The site on this general stress protein from Bacillaceae posed a mixed chemical problem. A proline, a valine and an alanine offered a small nonpolar patch at the start of a helix, with glutamates farther along it and a tryptophan on a nearby loop. A binder had to cover the nonpolar groups while compensating any polar ones that it cut off from water.

Target sequence: MKQIHSIEEFNSILEEKSPAFLLKHSTTCPVSQAAYEEYESFTSSNSSVPAYFLTVQDARPVSNHVAEEYHIKHESPQAILFLNKDVVWHASHWKITEDSLAKAVSENS

Starting minibinder, 77 residues: SSKYSKRERIYRIRNWTLKMVEKGEGNPDEMIKSIRVFLEMLEEELEAGEEGELSEEELEEFKSTMEAALEFYKSLQ

Folding the sequences together gives this model.
Amino acid sequence: MKQIHSIEEFNSILEEKSPAFLLKHSTTCPVSQAAYEEYESFTSSNSSVPAYFLTVQDARPVSNHVAEEYHIKHESPQAILFLNKDVVWHASHWKITEDSLAKAVSENS
Amino acid sequence: SSKYSKRERIYRIRNWTLKMVEKGEGNPDEMIKSIRVFLEMLEEELEAGEEGELSEEELEEFKSTMEAALEFYKSLQ
């Protein structure tokens, strides 16, 4: 999975990839670290959906942009599945698991 | 299938939080938010009763420990 840093990178991903995952991650938060480990484990075993992440500390403008454009309450950690430039699934906190990520792909592919 | 059970995930979050408290690490505002989210998770597990993977005794001990961690970071604000 790949880290993004800018709105331009985010927009390019949505233009070039469908479906695609984005994780909003907080590097100093144990709950977010637990979610990051689930996300990394899932995406390393399931390469069919491109997976990206941002850290809120580095890319707050991107995090805010996503919340505003897609009308999703900002949370960290938060995993989001995009399909055809639209949000089709999201989950936050302890609900981010390998199983919930796999189910999201299965139900929205 | 998930790599970690719910029990394992709860222990990992608890242990990491305690390690950060022991070292005095982490941004206080971010740690407070993280601990509050974890306390909500523990409360949900208590409400699950016998179907939960942790005992009521474990969960109450974890809640007490996390409340102490919360007060530690509040004192640093």
């Amino acid at each position: 999975m790949k880290q993004i840093h800018s709105i331009e990178e985010f927009n390019s991903i949505l233009e070039e990839k469908s479906p695609a995952f984005l994780l909003k991650h907080s590097t100093t938060c144990p709950v977010s670290q637990a979610a990051y480990e689930e996300y990394e484990s899932f995406t390393s075993s399931n390469s069919s959906v491109p997976a990206y992440f941002l850290t809120v500390q580095d890319a707050r403008p991107v995090s805010n942009h996503v919340a505003e454009e897609y009308h999703i309450k900002h949370e960290s950690p938060q995993a989001i599945l995009f399909l055809n430039k639209d949000v089709v699934w999201h989950a936050s906190h302890w609900k981010i698991t390998e199983d919930s990520l796999a189910k999201a792909v299965s139900e929205n592919s | 299938s998930s790599k970690y059970s719910k029990r394992e995930r709860i222990y990992r979050i608890r242990n990491w939080t305690l390690k950060m408290v022991e070292k005095g690490e982490g941004n206080p505002d971010e740690m407070i938010k993280s601990i509050r989210v974890f306390l909500e998770m523990l409360e949900e597990e208590l409400e699950a009763g016998e179907e939960g993977e942790l005992s009521e005794e474990e969960l109450e001990e974890f809640k007490s420990t996390m409340e102490a961690a919360l007060e530690f970071y509040k004192s640093l604000q």

All structures and binding effects here were predicted, not measured, and could be mistaken.

The binder initially faced the site with its first two helices and its N-terminal loop. Each variant was made from the best design so far, called the parent, and all mutations were in the binder.

## Variant 1: I13N

I13, in binder helix 1, rested against target A34. Basically, I13N pushed predicted binding downward, and the parent was kept. The model could not place the variant with confidence. A likely cost was putting a polar amide against an alanine methyl group, which offers no hydrogen bond in exchange for lost water.

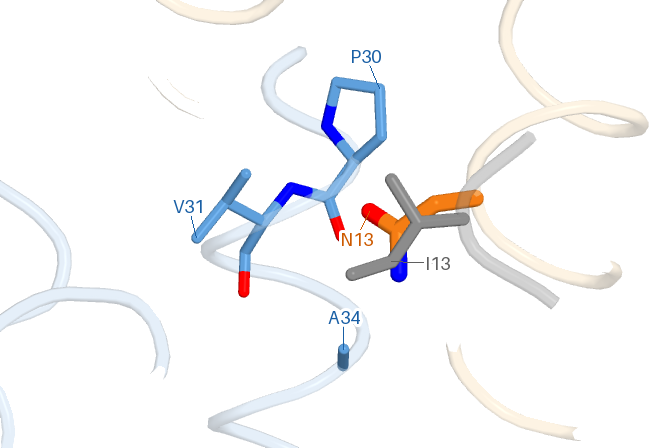
I13N near target P30, V31 and A34, with the old side chain in gray, the new one in orange and target residues in blue. Dashes in these pictures mark polar contacts in a single prediction; the text counts only contacts that most of the models share.

## Variant 2: R9D

R9, in binder helix 1, lay against target E38 and hydrogen-bonded to the backbone of target W94. The R9D change hurt predicted binding and was dropped. No reliable arrangement emerged. Aspartate probably lacked the reach for that backbone contact, and it would bring negative charge toward E38.

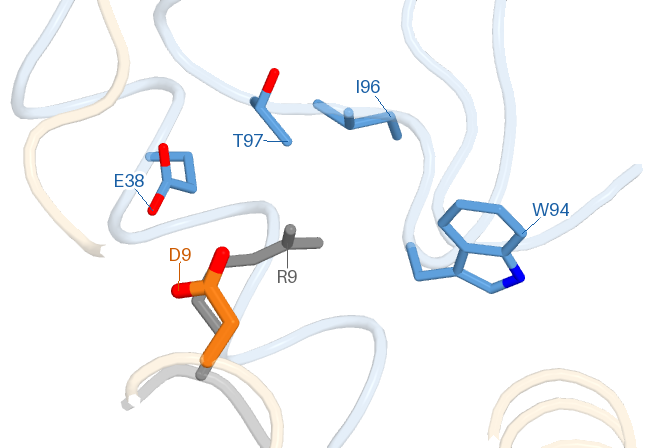
R9D with target E38, W94, I96 and T97.

## Variant 3: Y4V/R9K

Y4, in the binder's N-terminal loop, only grazed target E38, while binder R9 touched both E38 and W94. For Y4V/R9K, the model expected binding to fall, so neither mutation was kept. The bound geometry was uncertain. Lysine retains the charge but lacks arginine's broad hydrogen-bonding group, which may have mattered, although losing the tyrosine could also have been responsible.

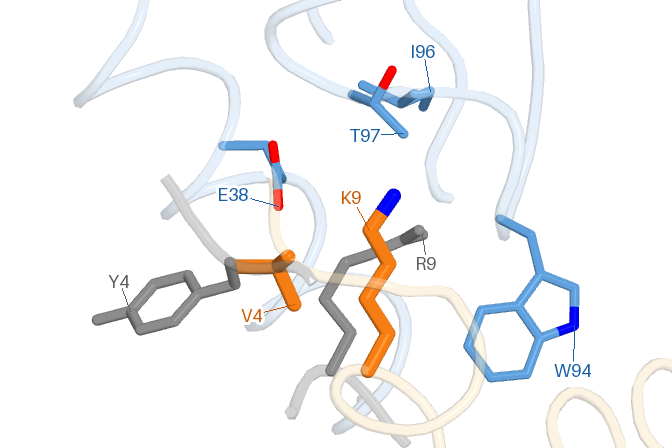
Y4V and R9K with target E38, W94, I96 and T97.

## Variant 4: E44W

E44, in binder helix 2, leaned on target W94 and hydrogen-bonded to it. If the binder underwent E44W, its complex was predicted to form less readily, so E44 stayed. The variant had no dependable placement. A second tryptophan presumably crowded the spot while removing a good hydrogen-bond acceptor.

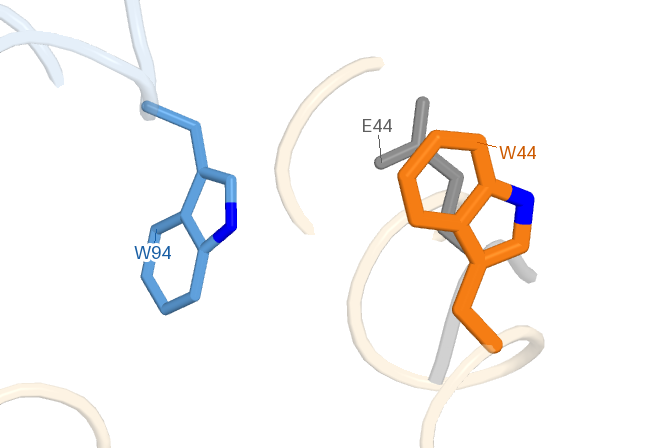
E44W beside target W94.

## Variant 5: W16R

W16, in binder helix 1, covered target P30 and Q33. In this model, W16R appeared to leave the binder far better at binding the target, and the variant became the parent. R16 kept both contacts and added a salt bridge to target E37. Arginine probably suited this boundary because its hydrocarbon stem could cover the proline while its charged tip reached the acid.

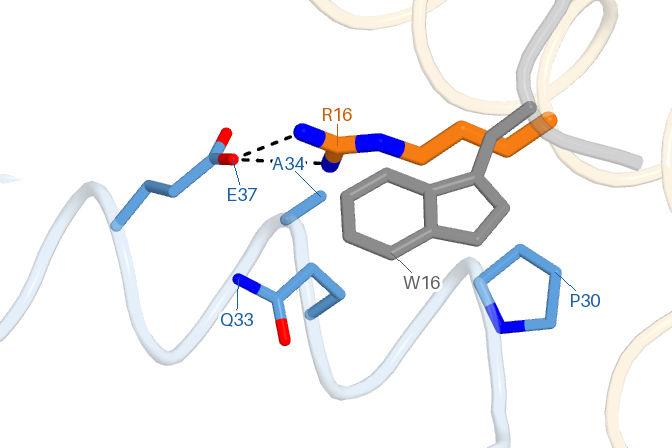
W16R with target P30, Q33, A34 and E37.

## Variant 6: M20S

M20, one turn along binder helix 1, also sat against target P30. As a variant of the parent, M20S was predicted to be a much weaker binder and was discarded. S20 made no lasting contact with the target. The short, polar side chain likely left bare a part of the proline ring that methionine had covered.

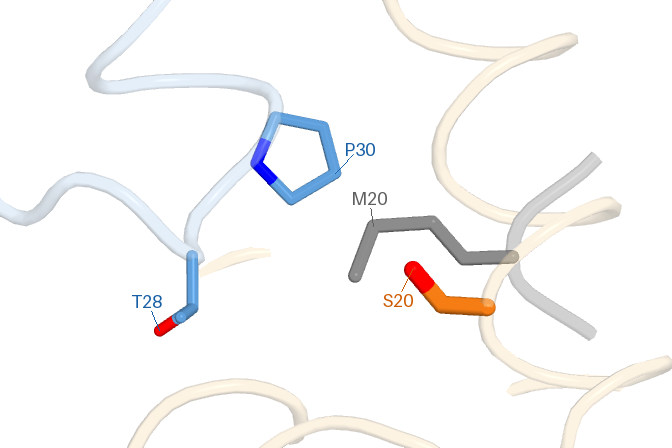
M20S near target T28 and P30.

## Variant 7: S34D

In the parent, S34 of binder helix 2 only brushed target C29, P30 and V31. S34D pushed predicted binding sharply upward and was carried forward with W16R.

D34 fitted against all three residues and hydrogen-bonded to the V31 backbone. Binder E30 gained a hydrogen bond to target Q57 and binder F38 met V31, although binder R16 lost contact with target Q33. The first turn of a helix has unpaired backbone NH groups and favors nearby negative charge, so aspartate plausibly capped the target helix.

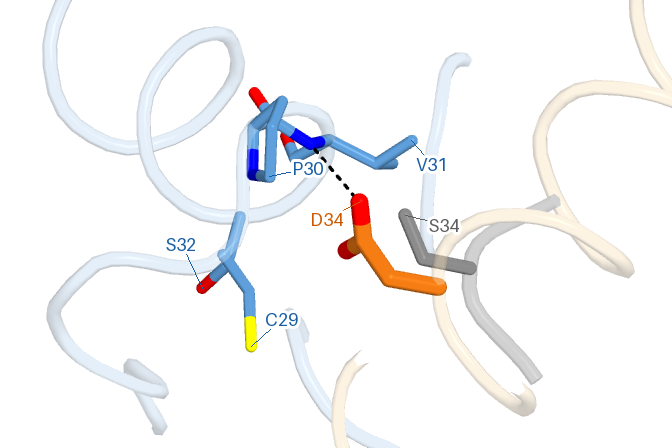
S34D with target C29, P30, V31 and S32.

## Variant 8: R12Y

R12, in binder helix 1, formed a salt bridge with target E37. The R12Y change hurt binding in the model and was not kept. Y12 touched target A34 and hydrogen-bonded to E37, but binder R16 also lost its bridge to that glutamate. A neutral hydrogen bond and extra packing apparently could not replace two charge pairs.

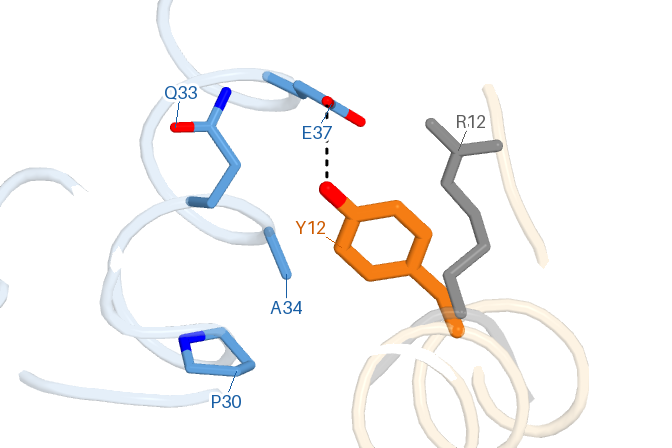
R12Y with target P30, Q33, A34 and E37.

## Variant 9: D34E

Binder D34 nestled against target C29, P30 and V31 and bonded to the V31 backbone. For D34E, the model expected binding to fall steeply, and D34 stayed. No trustworthy complex was obtained. Since the charge was unchanged, the extra methylene probably carried the carboxylate past its backbone partner.

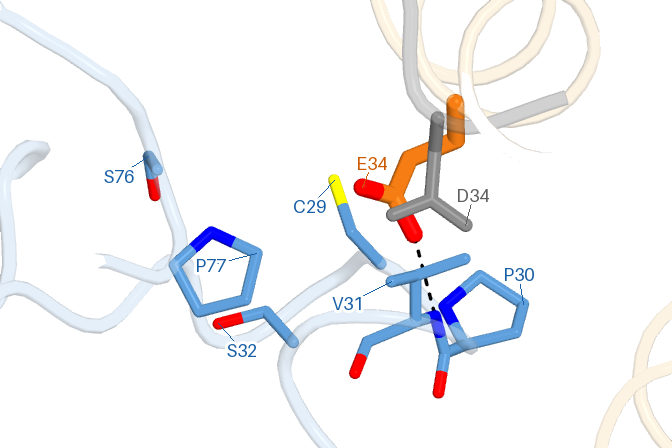
D34E with target C29 through S32, S76 and P77.

## Variant 10: E67K

E67, in binder helix 3, had no persistent target contact. With E67K, the complex was predicted to form about as readily, and the parent was retained. K67 found no steady partner either, so the charge reversal was probably too remote to matter.

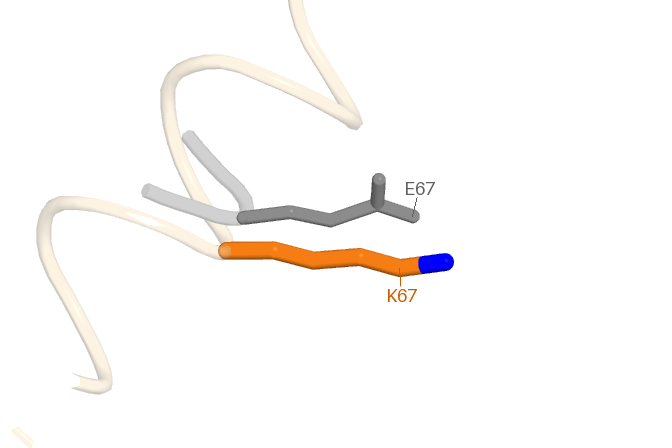
E67K, with no target residue close enough to draw.

## Variant 11: E40R/T65E

E40, in binder helix 2, lay against target W94, while T65 in helix 3 had no stable target contact. In this model, E40R/T65E appeared to leave the binder better at binding the target, and both mutations entered the parent. R40 still touched W94, and E65 remained off the interface. Arginine can interact favorably with an aromatic ring, but the contacts did not explain the gain, and this comparison could not assign it to either mutation.

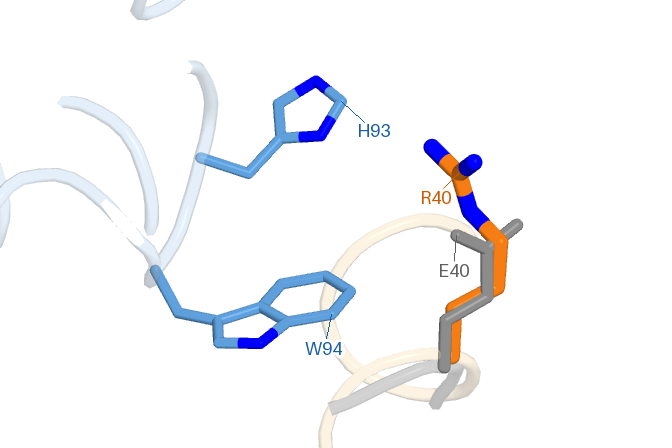
E40R with target H93 and W94.

## Variant 12: D34P

In this parent, binder D34 touched target C29 and V31 and bonded to the V31 backbone. As a variant of the parent, D34P was a far weaker binder by prediction and was set aside.

P34 kept the packing but not the hydrogen bond. Binder V37 and R40 came away from target W94, and binder F38 from V31. Binder E30 gained a hydrogen bond to target S26, while binder K33 paired with target E75 but approached the like-charged target K73. Proline cannot cap with its side chain and may have distorted helix 2, shifting the interface.

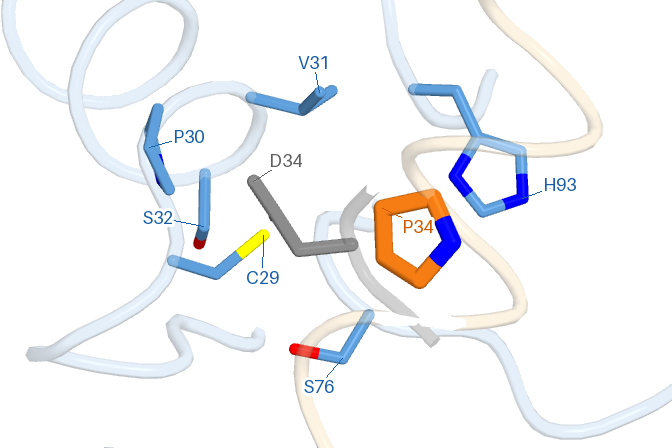
D34P with target C29 through S32, S76 and H93.

## Variant 13: E30D

E30, in binder helix 2, hydrogen-bonded to target Q57. Basically, E30D moved predicted binding neither up nor down, and E30 stayed. The shorter D30 only skimmed target C29 and Q57, suggesting that the hydrogen bond had contributed little, perhaps because water could replace it.

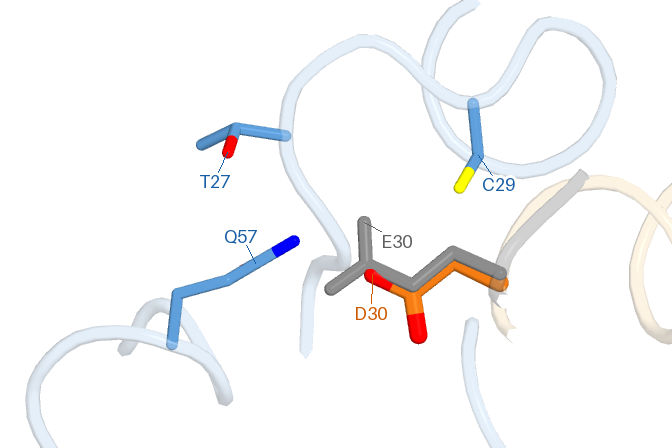
E30D with target T27, C29 and Q57.

## Variant 14: M41F

M41, in binder helix 2, pressed against target W94. The M41F change hurt computed binding severely and was dropped. F41 still touched W94, but binder V37 and R40 lost their contacts with it, and binder E44 lost its hydrogen bond. A new salt bridge from binder R9 to target E38 did not compensate. The rigid ring probably disturbed a cluster that flexible methionine had accommodated.

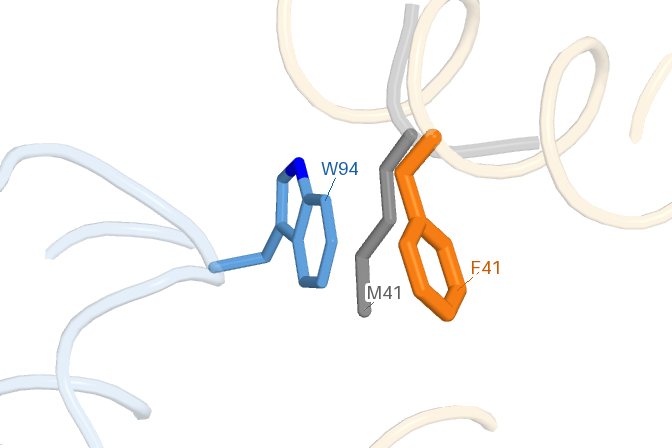
M41F beside target W94.

## Variant 15: D34R

Binder D34 held the backbone of target V31, next to target C29. For D34R, the model expected binding to fall a long way, and the parent stood. The variant could not be positioned reliably. A long, positive side chain was likely mismatched to the start of the target helix in both size and charge.

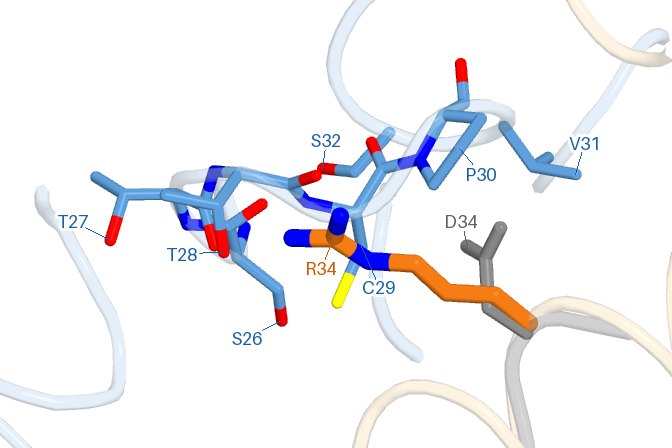
D34R laid onto the parent's pose, with target S26 through S32.

## Variant 16: D34I

Binder D34 combined packing against target C29 and V31 with a backbone hydrogen bond. If the binder underwent D34I, its complex was expected to form far less readily, so aspartate remained. The geometry was unresolved. Branched, nonpolar isoleucine would presumably shield the target backbone from water without offering it a partner.

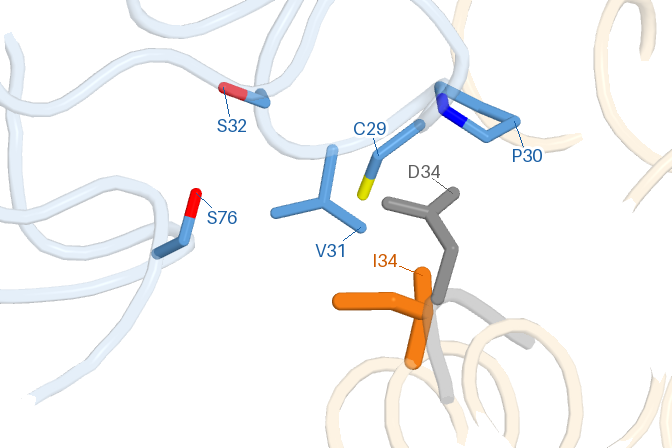
D34I with target C29 through S32 and S76.

## Variant 17: D34N/R40E

Binder D34 met target C29 and V31, and binder R40 rested on target W94. In this model, D34N/R40E appeared to leave the binder much worse at binding the target, and the pair was rejected.

Both new residues kept their predecessors' contacts, including the bond to the V31 backbone. However, binder F38 left V31, and binder E44 lost a salt bridge to target K95. Either charge change could have contributed, and this variant alone could not separate them.

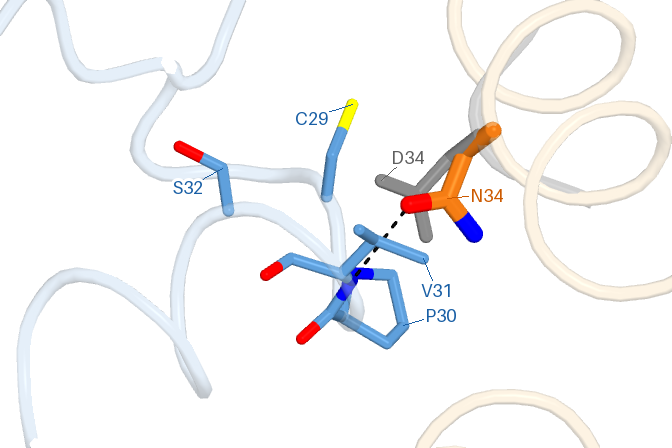
D34N from the double mutant, with target C29 through S32.

## Variant 18: D34H

Binder D34 sat against target C29 and V31, bonded to the latter's backbone. As a variant of the parent, D34H was modelled as a much weaker binder and was not adopted. H34 preserved those contacts and added target P30, but three binder-to-target links disappeared: E30 to Q57, F38 to V31 and E44 to K95. The bulkier, mostly neutral ring apparently made its bond at the expense of the surrounding fit.

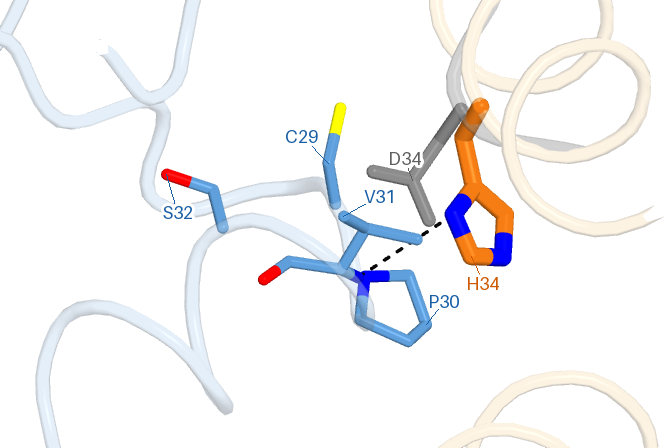
D34H with target C29, P30, V31 and S32.

## Variant 19: D34N

Binder D34, touching target C29 and bonded to target V31, was changed to asparagine with R40 left in place. D34N pushed predicted binding downward, and the parent was kept. N34 retained the packing and backbone bond, but binder F38 again lost V31.

Asparagine is nearly the same size as aspartate, so the result pointed to a role for the negative charge. The loss was smaller than with D34N/R40E, which suggested that arginine at binder position 40 also helped.

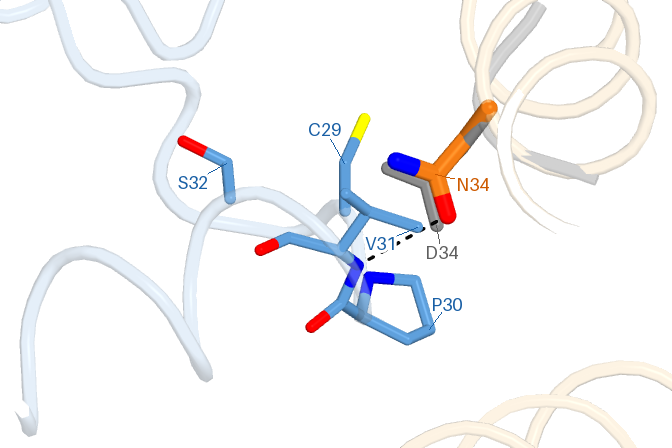
D34N alone, with target C29, P30, V31 and S32.

## The final design

The best design was variant 11, carrying W16R/S34D/E40R/T65E. It was predicted to bind far better than the starting design, and its interface was modelled with confidence.

Final sequence: SSKYSKRERIYRIRNRTLKMVEKGEGNPDEMIKDIRVFLRMLEEELEAGEEGELSEEELEEFKSEMEAALEFYKSLQ

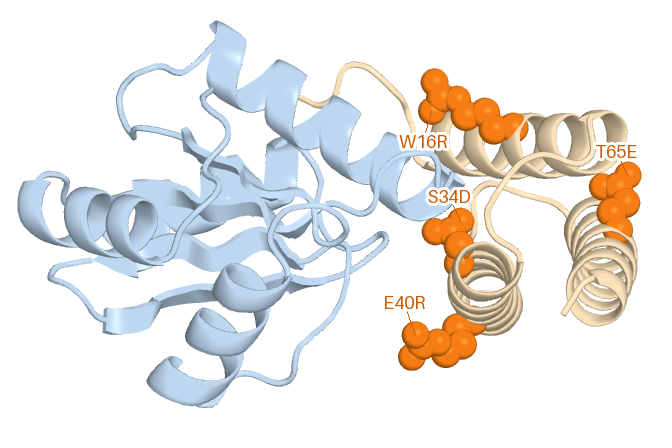
The final complex, with the target in pale blue, the binder in pale orange and side chains that differ from the start as orange spheres.

## What this target wants from a binder

At the start of the target helix, the predictions favored aspartate at binder position 34, a short, negative hydrogen-bond acceptor facing the V31 backbone. Asparagine was worse, and serine, glutamate, histidine, proline, isoleucine and arginine were far worse. Around it they favored nonpolar cover for target P30, V31 and A34, supplied by binder I13, M20, M31, V37 and F38. Polar replacements at positions 13 and 20 were both unfavorable.

Along the target's acidic stretch, the model preferred arginines: binder R12 and R16 paired with E37, and binder R9 lay against E38. Aromatic residues at 12 or 16 and aspartate at 9 were choices to avoid.

Around target W94, the favored arrangement combined binder V37, a flexible M41, probably R40, and an E44 that bonded to the tryptophan and paired with target K95. Aromatic bulk at 41 or 44 weakened predicted binding. Shortening the acid at binder position 30 or reversing the charge at 67 made little difference, and T65E was never tested alone. Overall, the predictions favored side chains that satisfied their own target partner while leaving most neighboring contacts intact.